How can an antibody grip a surface where flexible, water-loving charges lie right beside aromatic and aliphatic side chains? That was the problem posed by a largely helical site on a DUF1844 domain-containing protein from a Marinimicrobia bacterium. None of these antibodies was made or assayed; structures and outcomes alike were computed.

The target: MTLQSGLTEDQLFDQLISSIVHTAWLALGRMKHPHTGKVETNLKQAAITIDMLDMLYKRLDRSLKPEEDAYLSSLLGELKDTYEEEIRRQSSGNSSDAPEANA

The starting antibody Fv: VH: QVQLVQSGAEVKKPGSSVKVSCKASGGIFGNYIISWVRQAPGQGLEWMGGIFFIEGTTNYAQKFQGRVTITADESTSTAYMELSSLRSEDTAVYYCARLDGFLPRIQFWGQGTLVTVSS VL: DIVMTQSPDSLAVSLGERATINCKSSQSLYNSVFRKFFAAWYQQKPGQPPKLLIYWAKRLASGVPDRFSGSGSGTDFTLTISSLQAEDVAVYYCQQIVDEPLTFGQGTKVEIK

Here is the predicted structure of the unmutated complex.
């Protein structure tokens, strides 16, 4: 029984994970902030948020439905790749919107 | 496993309406848009519109504006597409598909619903 | 509306050989927030829904064999099947998700020569 009727455990899990993923994309500058409409990067926050999601994924080992596992694995891969891309961009001092070269 | 299960095939007369359902199960992460795409026999894919599932915001292709209504029932995880004033050229397979907001791509498609419009 | 134009309309390729499909968009498919080109490729077999192969121009979708690859930038995109297999006989579509209405190429039918 939940304190707020109408949300299943699956819905609660989705809301938790979606909040973390949304925060990670915001910190990577890949989503606009809801109230400012601006795209901003905070790589320290991104690293912490991605590490939290990665830790949660690992602690849920074997507890995830197959589709949850596949989705989180793909998402973590893309988040980590994007973090590394942003580290390289800021190390070079390049903040251009130029198209990403083929990896 | 994420699945989009659509309602069964329909045979309709010109001038009538059809309402196709699309029930989503599995897959629970992120905000997403349920898009509707149709395919006439031997033809390509045509986007009709979509609904941002949680908020209910809809967008329709200009071609279908005024004839298509897309709705969602979050409590049953089901989206609906209603196409009115049916004509023979509306004969097609109608797909629902999920556009992921966190990984912008359409990975999951319903099995399709054949709608045949004939006199 | 962004027009997606595929070439060729049909393609016959011997088993084990390379297949190449091109797609041109009427506008750049660059998304400045993600810094990616939002072009996708789908495979469709008779009686089946489309299956995602490639997203963001170059990303291989989960469960898709690595003989499939995507390339391109701006308005020019390519799907490559490095060694055609019998199960790759299908119609292939490119698509953009940069702007509504979402639009697809007209399709390319791939057959065994």
């Amino acid at each position: 029984m939940t304190l707020q009727s109408g949300l299943t455990e699956d819905q609660l899990f989705d809301q938790l994970i979606s909040s973390i993923v949304h925060t990670a994309w915001l910190a990577l500058g890949r989503m606009k902030h809801p109230h400012t409409g601006k795209v901003e990067t905070n790589l320290k926050q991104a690293a912490i948020t991605i590490d939290m999601l990665d830790m949660l994924y690992k602690r849920l080992d074997r507890s995830l439905k197959p589709e949850e596992d596949a989705y989180l694995s793909s998402l973590l891969g893309e988040l980590k790749d994007t973090y590394e891309e942003e580290i390289r961009r800021q190390s070079s001092g390049n903040s251009s919107d130029a198209p990403e070269a083929n990896a | 496993q994420v699945q989009l299960v659509q309602s069964g095939a329909e045979v309709k007369k010109p001038g009538s309406s059809v309402k196709v359902s699309c029930k989503a199960s599995g897959g629970i992460f992120g905000n997403y848009i349920i898009s509707w795409v149709r395919q006439a026999p031997g033809q390509g894919l045509e986007w009709m519109g979509g609904i941002f599932f949680i908020e209910g915001t809809t967008n329709y292709a200009q071609k279908f504006q005024g004839r298509v209504t897309i709705t969602a029932d979050e409590s049953t995880s089901t989206a609906y597409m209603e196409l009115s004033s049916l004509r023979s050229e509306d004969t097609a397979v109608y797909y629902c598909a999920r556009l992921d907001g966190f990984l912008p791509r359409i990975q999951f498609w319903g099995q399709g619903t054949l709608v045949t419009v004939s006199s | 509306d962004i027009v997606m134009t595929q070439s060729p309309d049909s393609l016959a390729v011997s088993l084990g050989e390379r297949a190449t499909i091109n797609c041109k968009s009427s506008q750049s498919l660059y998304n400045s927030v993600f810094r990616k080109f939002f072009a996708a490729w789908y495979q469709q077999k008779p009686g089946q829904p489309p299956k995602l192969l490639i997203y963001w121009a170059k990303r291989l979708a989960s469960g898709v064999p690595d003989r499939f690859s995507g390339s391109g930038s701006g308005t020019d995109f390519t799907l490559t099947i490095s060694s055609l297999q019998a199960e790759d006989v299908a119609v292939y579509y490119c698509q953009q998700i940069v702007d509504e209405p979402l639009t697809f190429g007209q399709g390319t039918k791939v057959e065994i020569k």

H: and L: mark the antibody's heavy and light chains, each numbered sequentially; target residues have no prefix. Each candidate was built on the template, the best design up to that point.

At the start, CDR-H3 set H:Phe102 against Ser18, Val21, His22, Trp25 and Met31, with H:Asp100 and H:Leu103 on Tyr71. The light chain supplied salt bridges to Glu78, Glu85 and Glu86.

## Candidate 1

L:F34Y was predicted to bind worse than the template. L:Phe34, in CDR-L1, had only grazed Arg30. With a hydroxyl added, the antibody could not be placed confidently, so contacts offered no explanation.

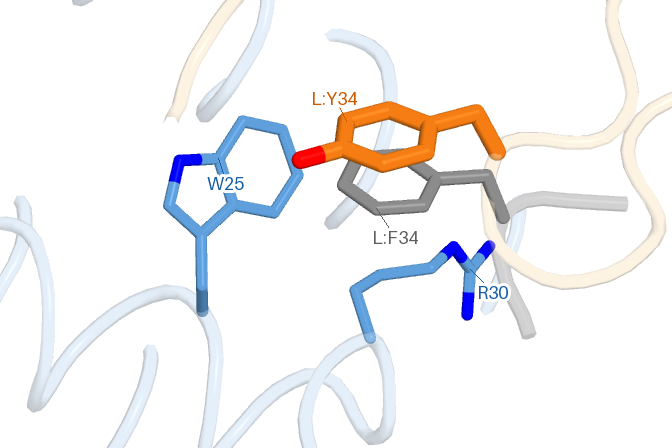
L:F34Y near Trp25 and Arg30, with the old side chain gray, the new one orange and target residues blue. Only one of the repeated predictions is pictured each time, with dashes for its possible hydrogen bonds; a bond that most other predictions lack is treated as absent in the text.

## Candidate 2

H:F102I came out behind in the prediction. The ring had touched five target residues while its backbone hydrogen-bonded to Trp25. The new pose was uncertain, but a smaller, branched side chain plausibly could not span that patch.

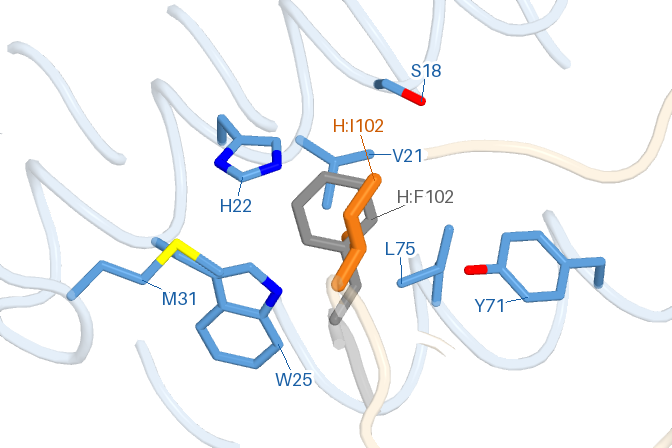
H:F102I among Ser18, Val21, His22, Trp25 and Met31.

## Candidate 3

H:I28V + L:R59N gave a predicted loss. H:Ile28 in CDR-H1 had scarcely reached Asp14, whereas L:Arg59 in CDR-L2 had formed a salt bridge with Glu78. Removing that charge may have mattered, though the edits were not separated and no reliable structure emerged.

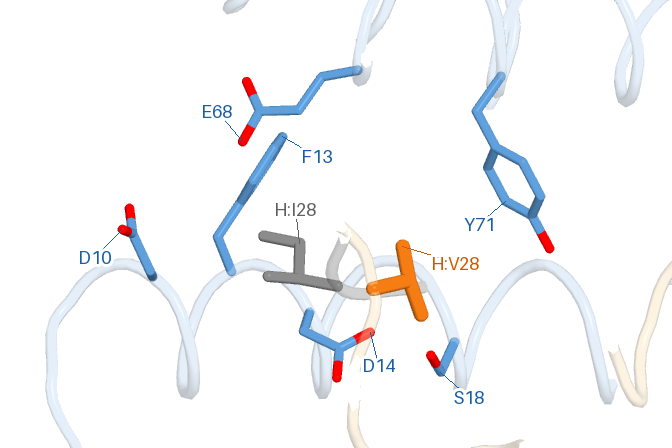
H:I28V near Asp14 and Ser18.

## Candidate 4

H:F29W + H:L103V was expected to be a weaker binder. The first edit enlarged a CDR-H1 ring that skimmed Asp14 and Ser18; the second shortened a side chain resting on Tyr71, Leu75 and Glu78. Valine may have lacked the reach, but the pose was too uncertain to tell.

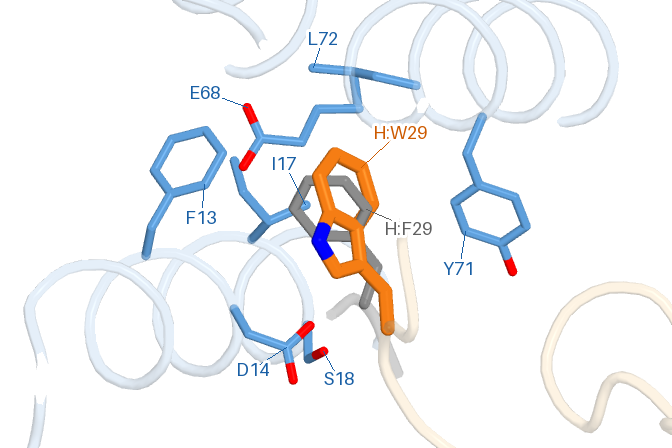
H:F29W near Asp14, Ser18 and Tyr71.

## Candidate 5

With H:F29Y + L:F34I, the antibody was predicted to bind more weakly. Both phenylalanines had made marginal contacts, the first with Asp14 and Ser18, the second with Arg30. Without a dependable pose, neither the added hydroxyl nor the lost ring could be blamed.

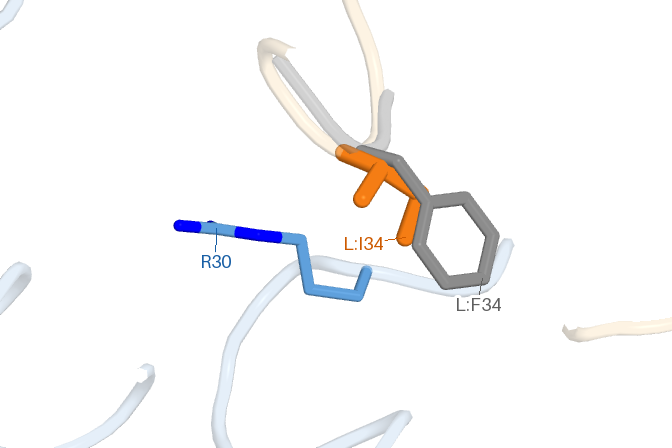
L:F34I beside Arg30, laid onto the template's pose.

## Candidate 6

H:G101D + L:Y55W fell behind in the prediction. H:Gly101 in CDR-H3 had brushed Met31, and the framework residue L:Tyr55 had brushed Glu78. The edits added charge and bulk, respectively, but where those groups settled remained unclear.

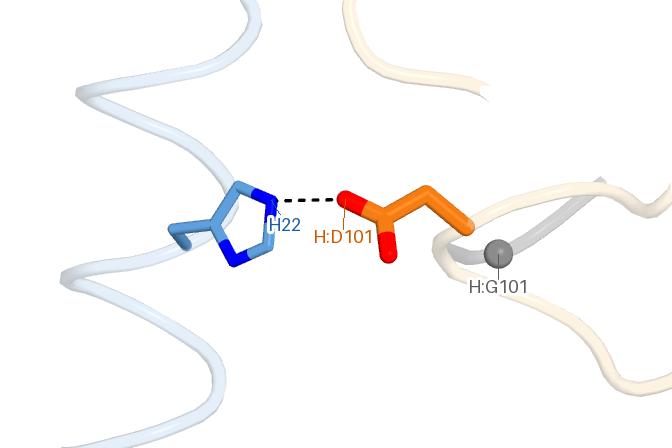
H:G101D near His22.

## Candidate 7

A predicted loss followed H:G30Y + L:F34V. A ring replaced a CDR-H1 glycine at the edge of Ser18, and the side chain near Arg30 shrank. No trustworthy pose was available to show why this hurt.

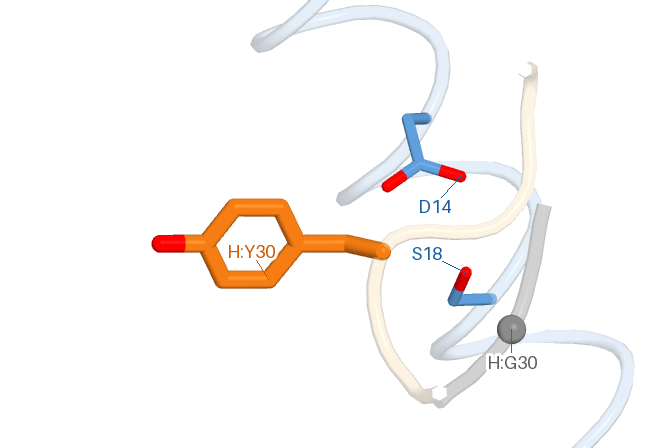
H:G30Y near Asp14 and Ser18, laid onto the template's pose.

## Candidate 8

L:F34D was predicted to bind worse, leaving the starting design as the template. An aspartate might in principle have turned the ring's faint contact with Arg30 into a salt bridge, but no confident structure supported that pairing.

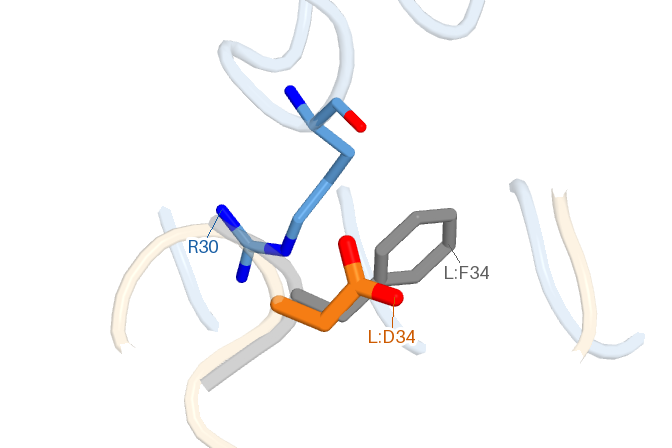
L:F34D beside Arg30, laid onto the template's pose.

## Candidate 9

H:N31Y + L:F34W came out far ahead in the prediction and became the template. In CDR-H1, H:Asn31 had lacked any steady contact, whereas H:Tyr31 lay against His22 and Met31. L:Trp34 went beyond phenylalanine's light touch, packing against Trp25 and Arg30 and hydrogen-bonding to the Arg30 backbone. Elsewhere, H:Phe29 settled onto Asp14 and L:Arg35 onto Arg89.

The indole offered both a broad face and an NH donor, which seemed to suit this spot. Because the edits arrived together, however, neither could take sole credit.

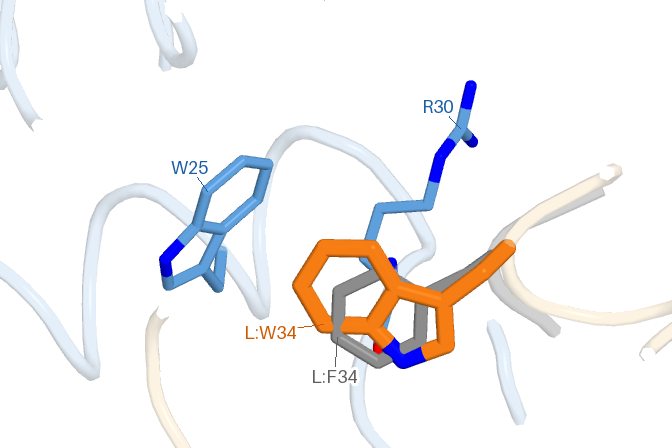
L:F34W beside Trp25 and Arg30.

## Candidate 10

L:W34Y + L:F37Y brought a large predicted loss. It removed the indole that had engaged Trp25 and Arg30, and added a hydroxyl to a CDR-L1 ring resting on Pro99. The replacements' contacts could not be established.

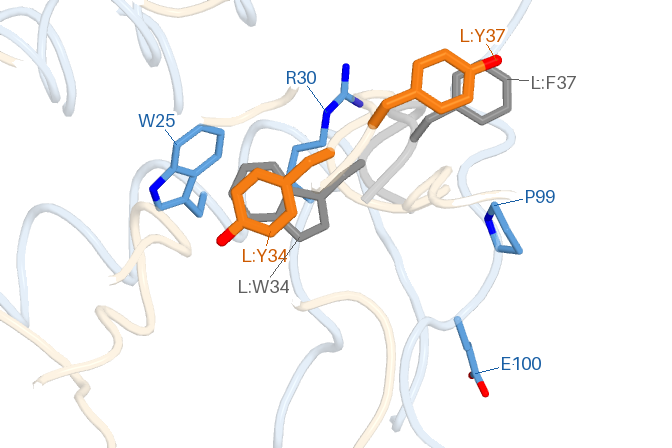
L:W34Y + L:F37Y with Trp25, Arg30, Pro99 and Glu100.

## Candidate 11

L:W34L was expected to be a much weaker binder. This single edit isolated the tryptophan's importance in the template. Although the pose was unresolved, leucine had neither a flat face for Trp25 nor a side-chain donor for the Arg30 backbone, a likely reason for the loss.

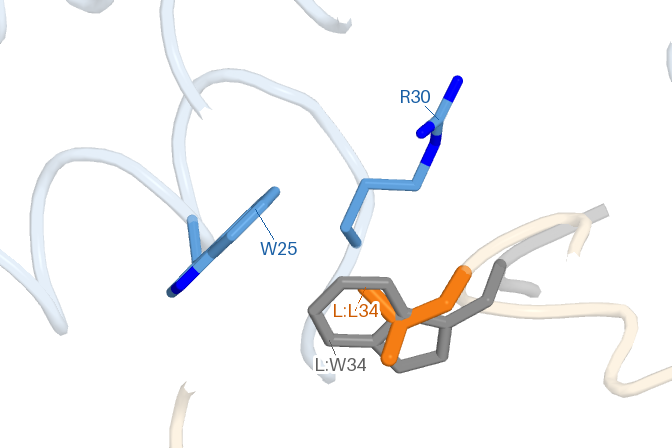
L:W34L beside Trp25 and Arg30.

## Candidate 12

L:V33I was predicted to bind more tightly and was carried forward. The CDR-L1 valine had touched Arg30 and Val39 in a target loop. Isoleucine kept both and also reached Lys32, suggesting that one extra carbon filled available space.

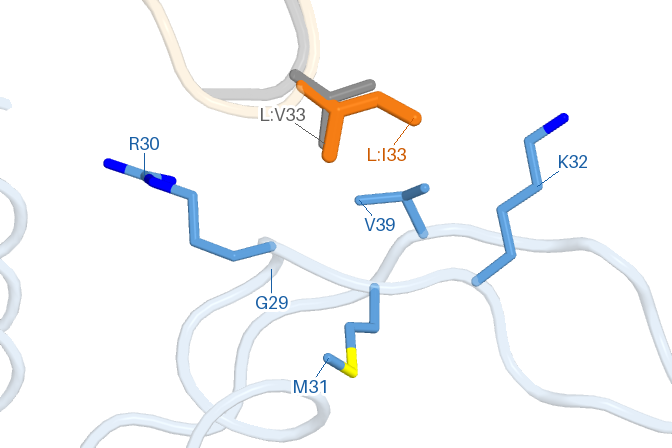
L:V33I against Arg30, Lys32 and Val39.

## Candidate 13

H:G30P + H:L103F landed far behind in the prediction. The H:Gly30 backbone had been hydrogen-bonding to Asp14 and Ser18; proline, lacking a backbone NH, only grazed Ser18. H:Phe103 kept Glu78 and reached Trp25 but gave up leucine's contacts with Tyr71 and Leu75.

H:Asp100 also lost Tyr71, and H:Phe29 lost Leu72. New contacts elsewhere, including a salt bridge from L:Lys36 to Glu85, apparently did not compensate. Either edit could have been responsible.

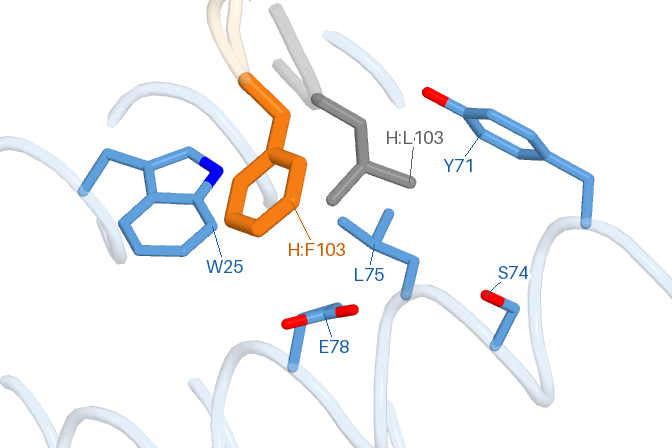
H:L103F among Trp25, Tyr71, Leu75 and Glu78.

## Candidate 14

For H:F102E, the predicted loss was large. Glutamate hydrogen-bonded to Ser18 and kept both the Val21 contact and the backbone bond to Trp25, but the ring's packing against His22, Trp25 and Met31 vanished. A polar bond seemed poor payment for that surface, especially with a charge among partly nonpolar neighbours.

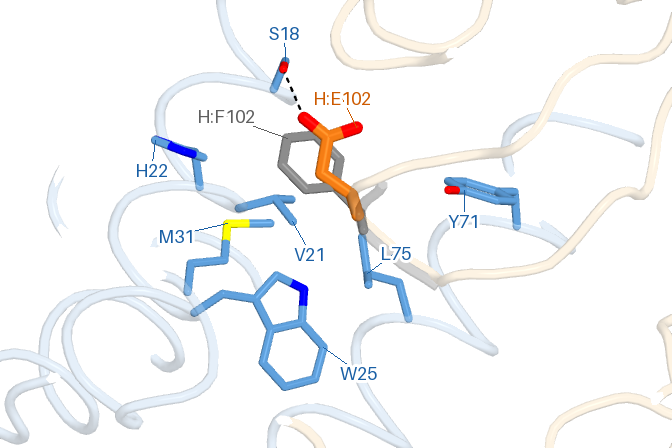
H:F102E among Ser18, Val21, His22, Trp25 and Met31.

## Candidate 15

H:D100G was predicted to bind more weakly. Aspartate had both leaned on Tyr71 and hydrogen-bonded to it, while glycine made no lasting contact. The carboxylate was probably a useful partner for the tyrosine hydroxyl.

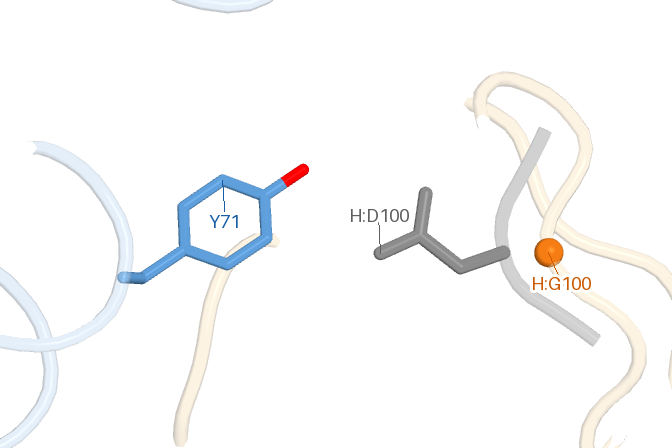
H:D100G beside Tyr71.

## Candidate 16

H:G30R + H:G101L yielded a predicted gain and became the template. H:Arg30 traded glycine's backbone bonds to Asp14 and Ser18 for glancing contact with Asp14 and Gln15. H:Leu101, like the glycine before it, hardly reached Met31, and H:Tyr31 lost its packing there. These contacts did not explain the gain. Replacing two glycines might have stiffened the loops, but that remained conjecture.

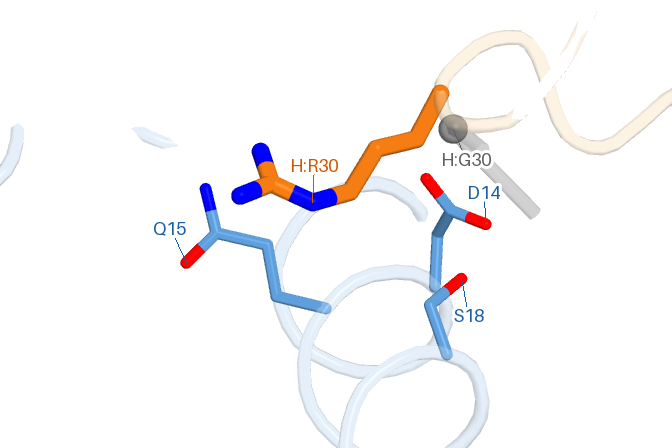
H:G30R near Asp14, Gln15 and Ser18.

## Candidate 17

H:F102V was predicted to bind far worse. Valine retained Val21, Met31 and the backbone bond to Trp25, but no longer packed against Ser18, His22 or Trp25. Extra contacts from H:Phe29 and L:Arg59 did not rescue it. As with isoleucine and glutamate, the missing ring was the likely cause.

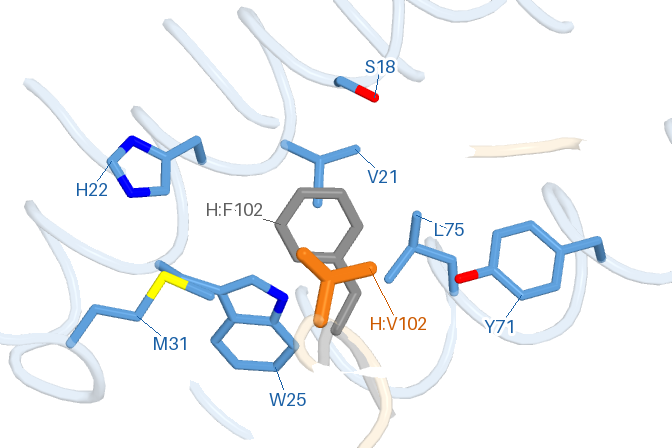
H:F102V among Ser18, Val21, His22, Trp25 and Met31.

## Candidate 18

H:D100G, now on the newer template, came out far behind in the prediction. The hydrogen bond and packing with Tyr71 disappeared again. L:Arg35 also lost its packing against Arg30, while H:Ile28 gained a backbone bond to Asp14. The steeper penalty suggested that an edit's cost depended on the surrounding sequence.

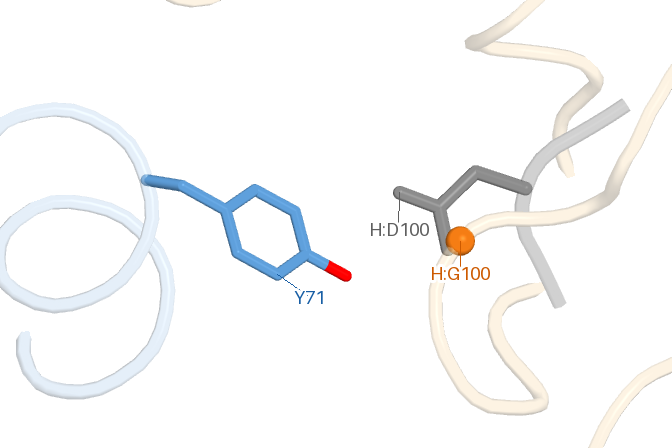
H:D100G beside Tyr71.

## What the predictions favored

The best design was candidate 16, carrying H:G30R + H:N31Y + H:G101L + L:V33I + L:F34W. Its interface was confidently modelled, and it was expected to be a much stronger binder than the start.

Its sequence: VH: QVQLVQSGAEVKKPGSSVKVSCKASGGIFRYYIISWVRQAPGQGLEWMGGIFFIEGTTNYAQKFQGRVTITADESTSTAYMELSSLRSEDTAVYYCARLDLFLPRIQFWGQGTLVTVSS VL: DIVMTQSPDSLAVSLGERATINCKSSQSLYNSIWRKFFAAWYQQKPGQPPKLLIYWAKRLASGVPDRFSGSGSGTDFTLTISSLQAEDVAVYYCQQIVDEPLTFGQGTKVEIK

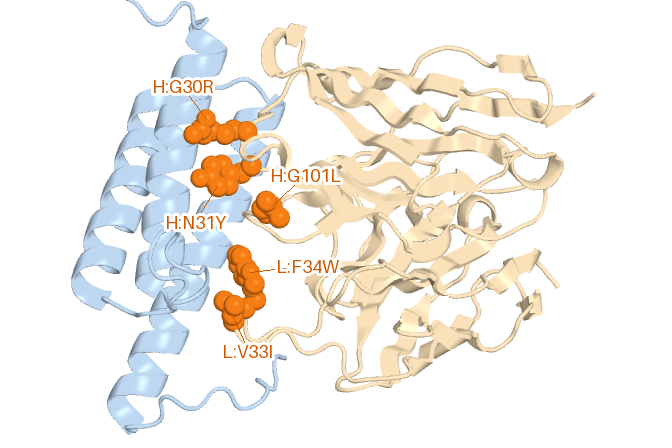
The final complex, with the target pale blue, the antibody pale orange and side chains changed from the start as orange spheres.

In CDR-H3, the predictions favored an aromatic ring at H:Phe102 for the patch from Ser18 to Met31, and a hydrogen-bonding carboxylate at H:Asp100 for Tyr71. They also favored keeping aliphatic H:Leu103 against Tyr71, Leu75 and Glu78, although it was changed only in paired edits.

In CDR-L1, they favored the indole of L:Trp34 for Trp25 and Arg30, and the longer branched side chain of L:Ile33 for the target loop. Around these, the best design retained positive charges, pairing L:Arg35 with Glu86, L:Lys36 with Glu100 and L:Arg59 with Glu78, though L:Arg35 also sat near the like charges of Arg30 and Arg89. H:Arg30, H:Tyr31 and H:Leu101 were supported only as members of pairs.

The predictions argued against replacing H:Phe102 with a smaller or charged residue, stripping the side chain from H:Asp100, or giving up the indole of L:Trp34. They favored preserving the CDR-H3 anchors while extending the packing around them.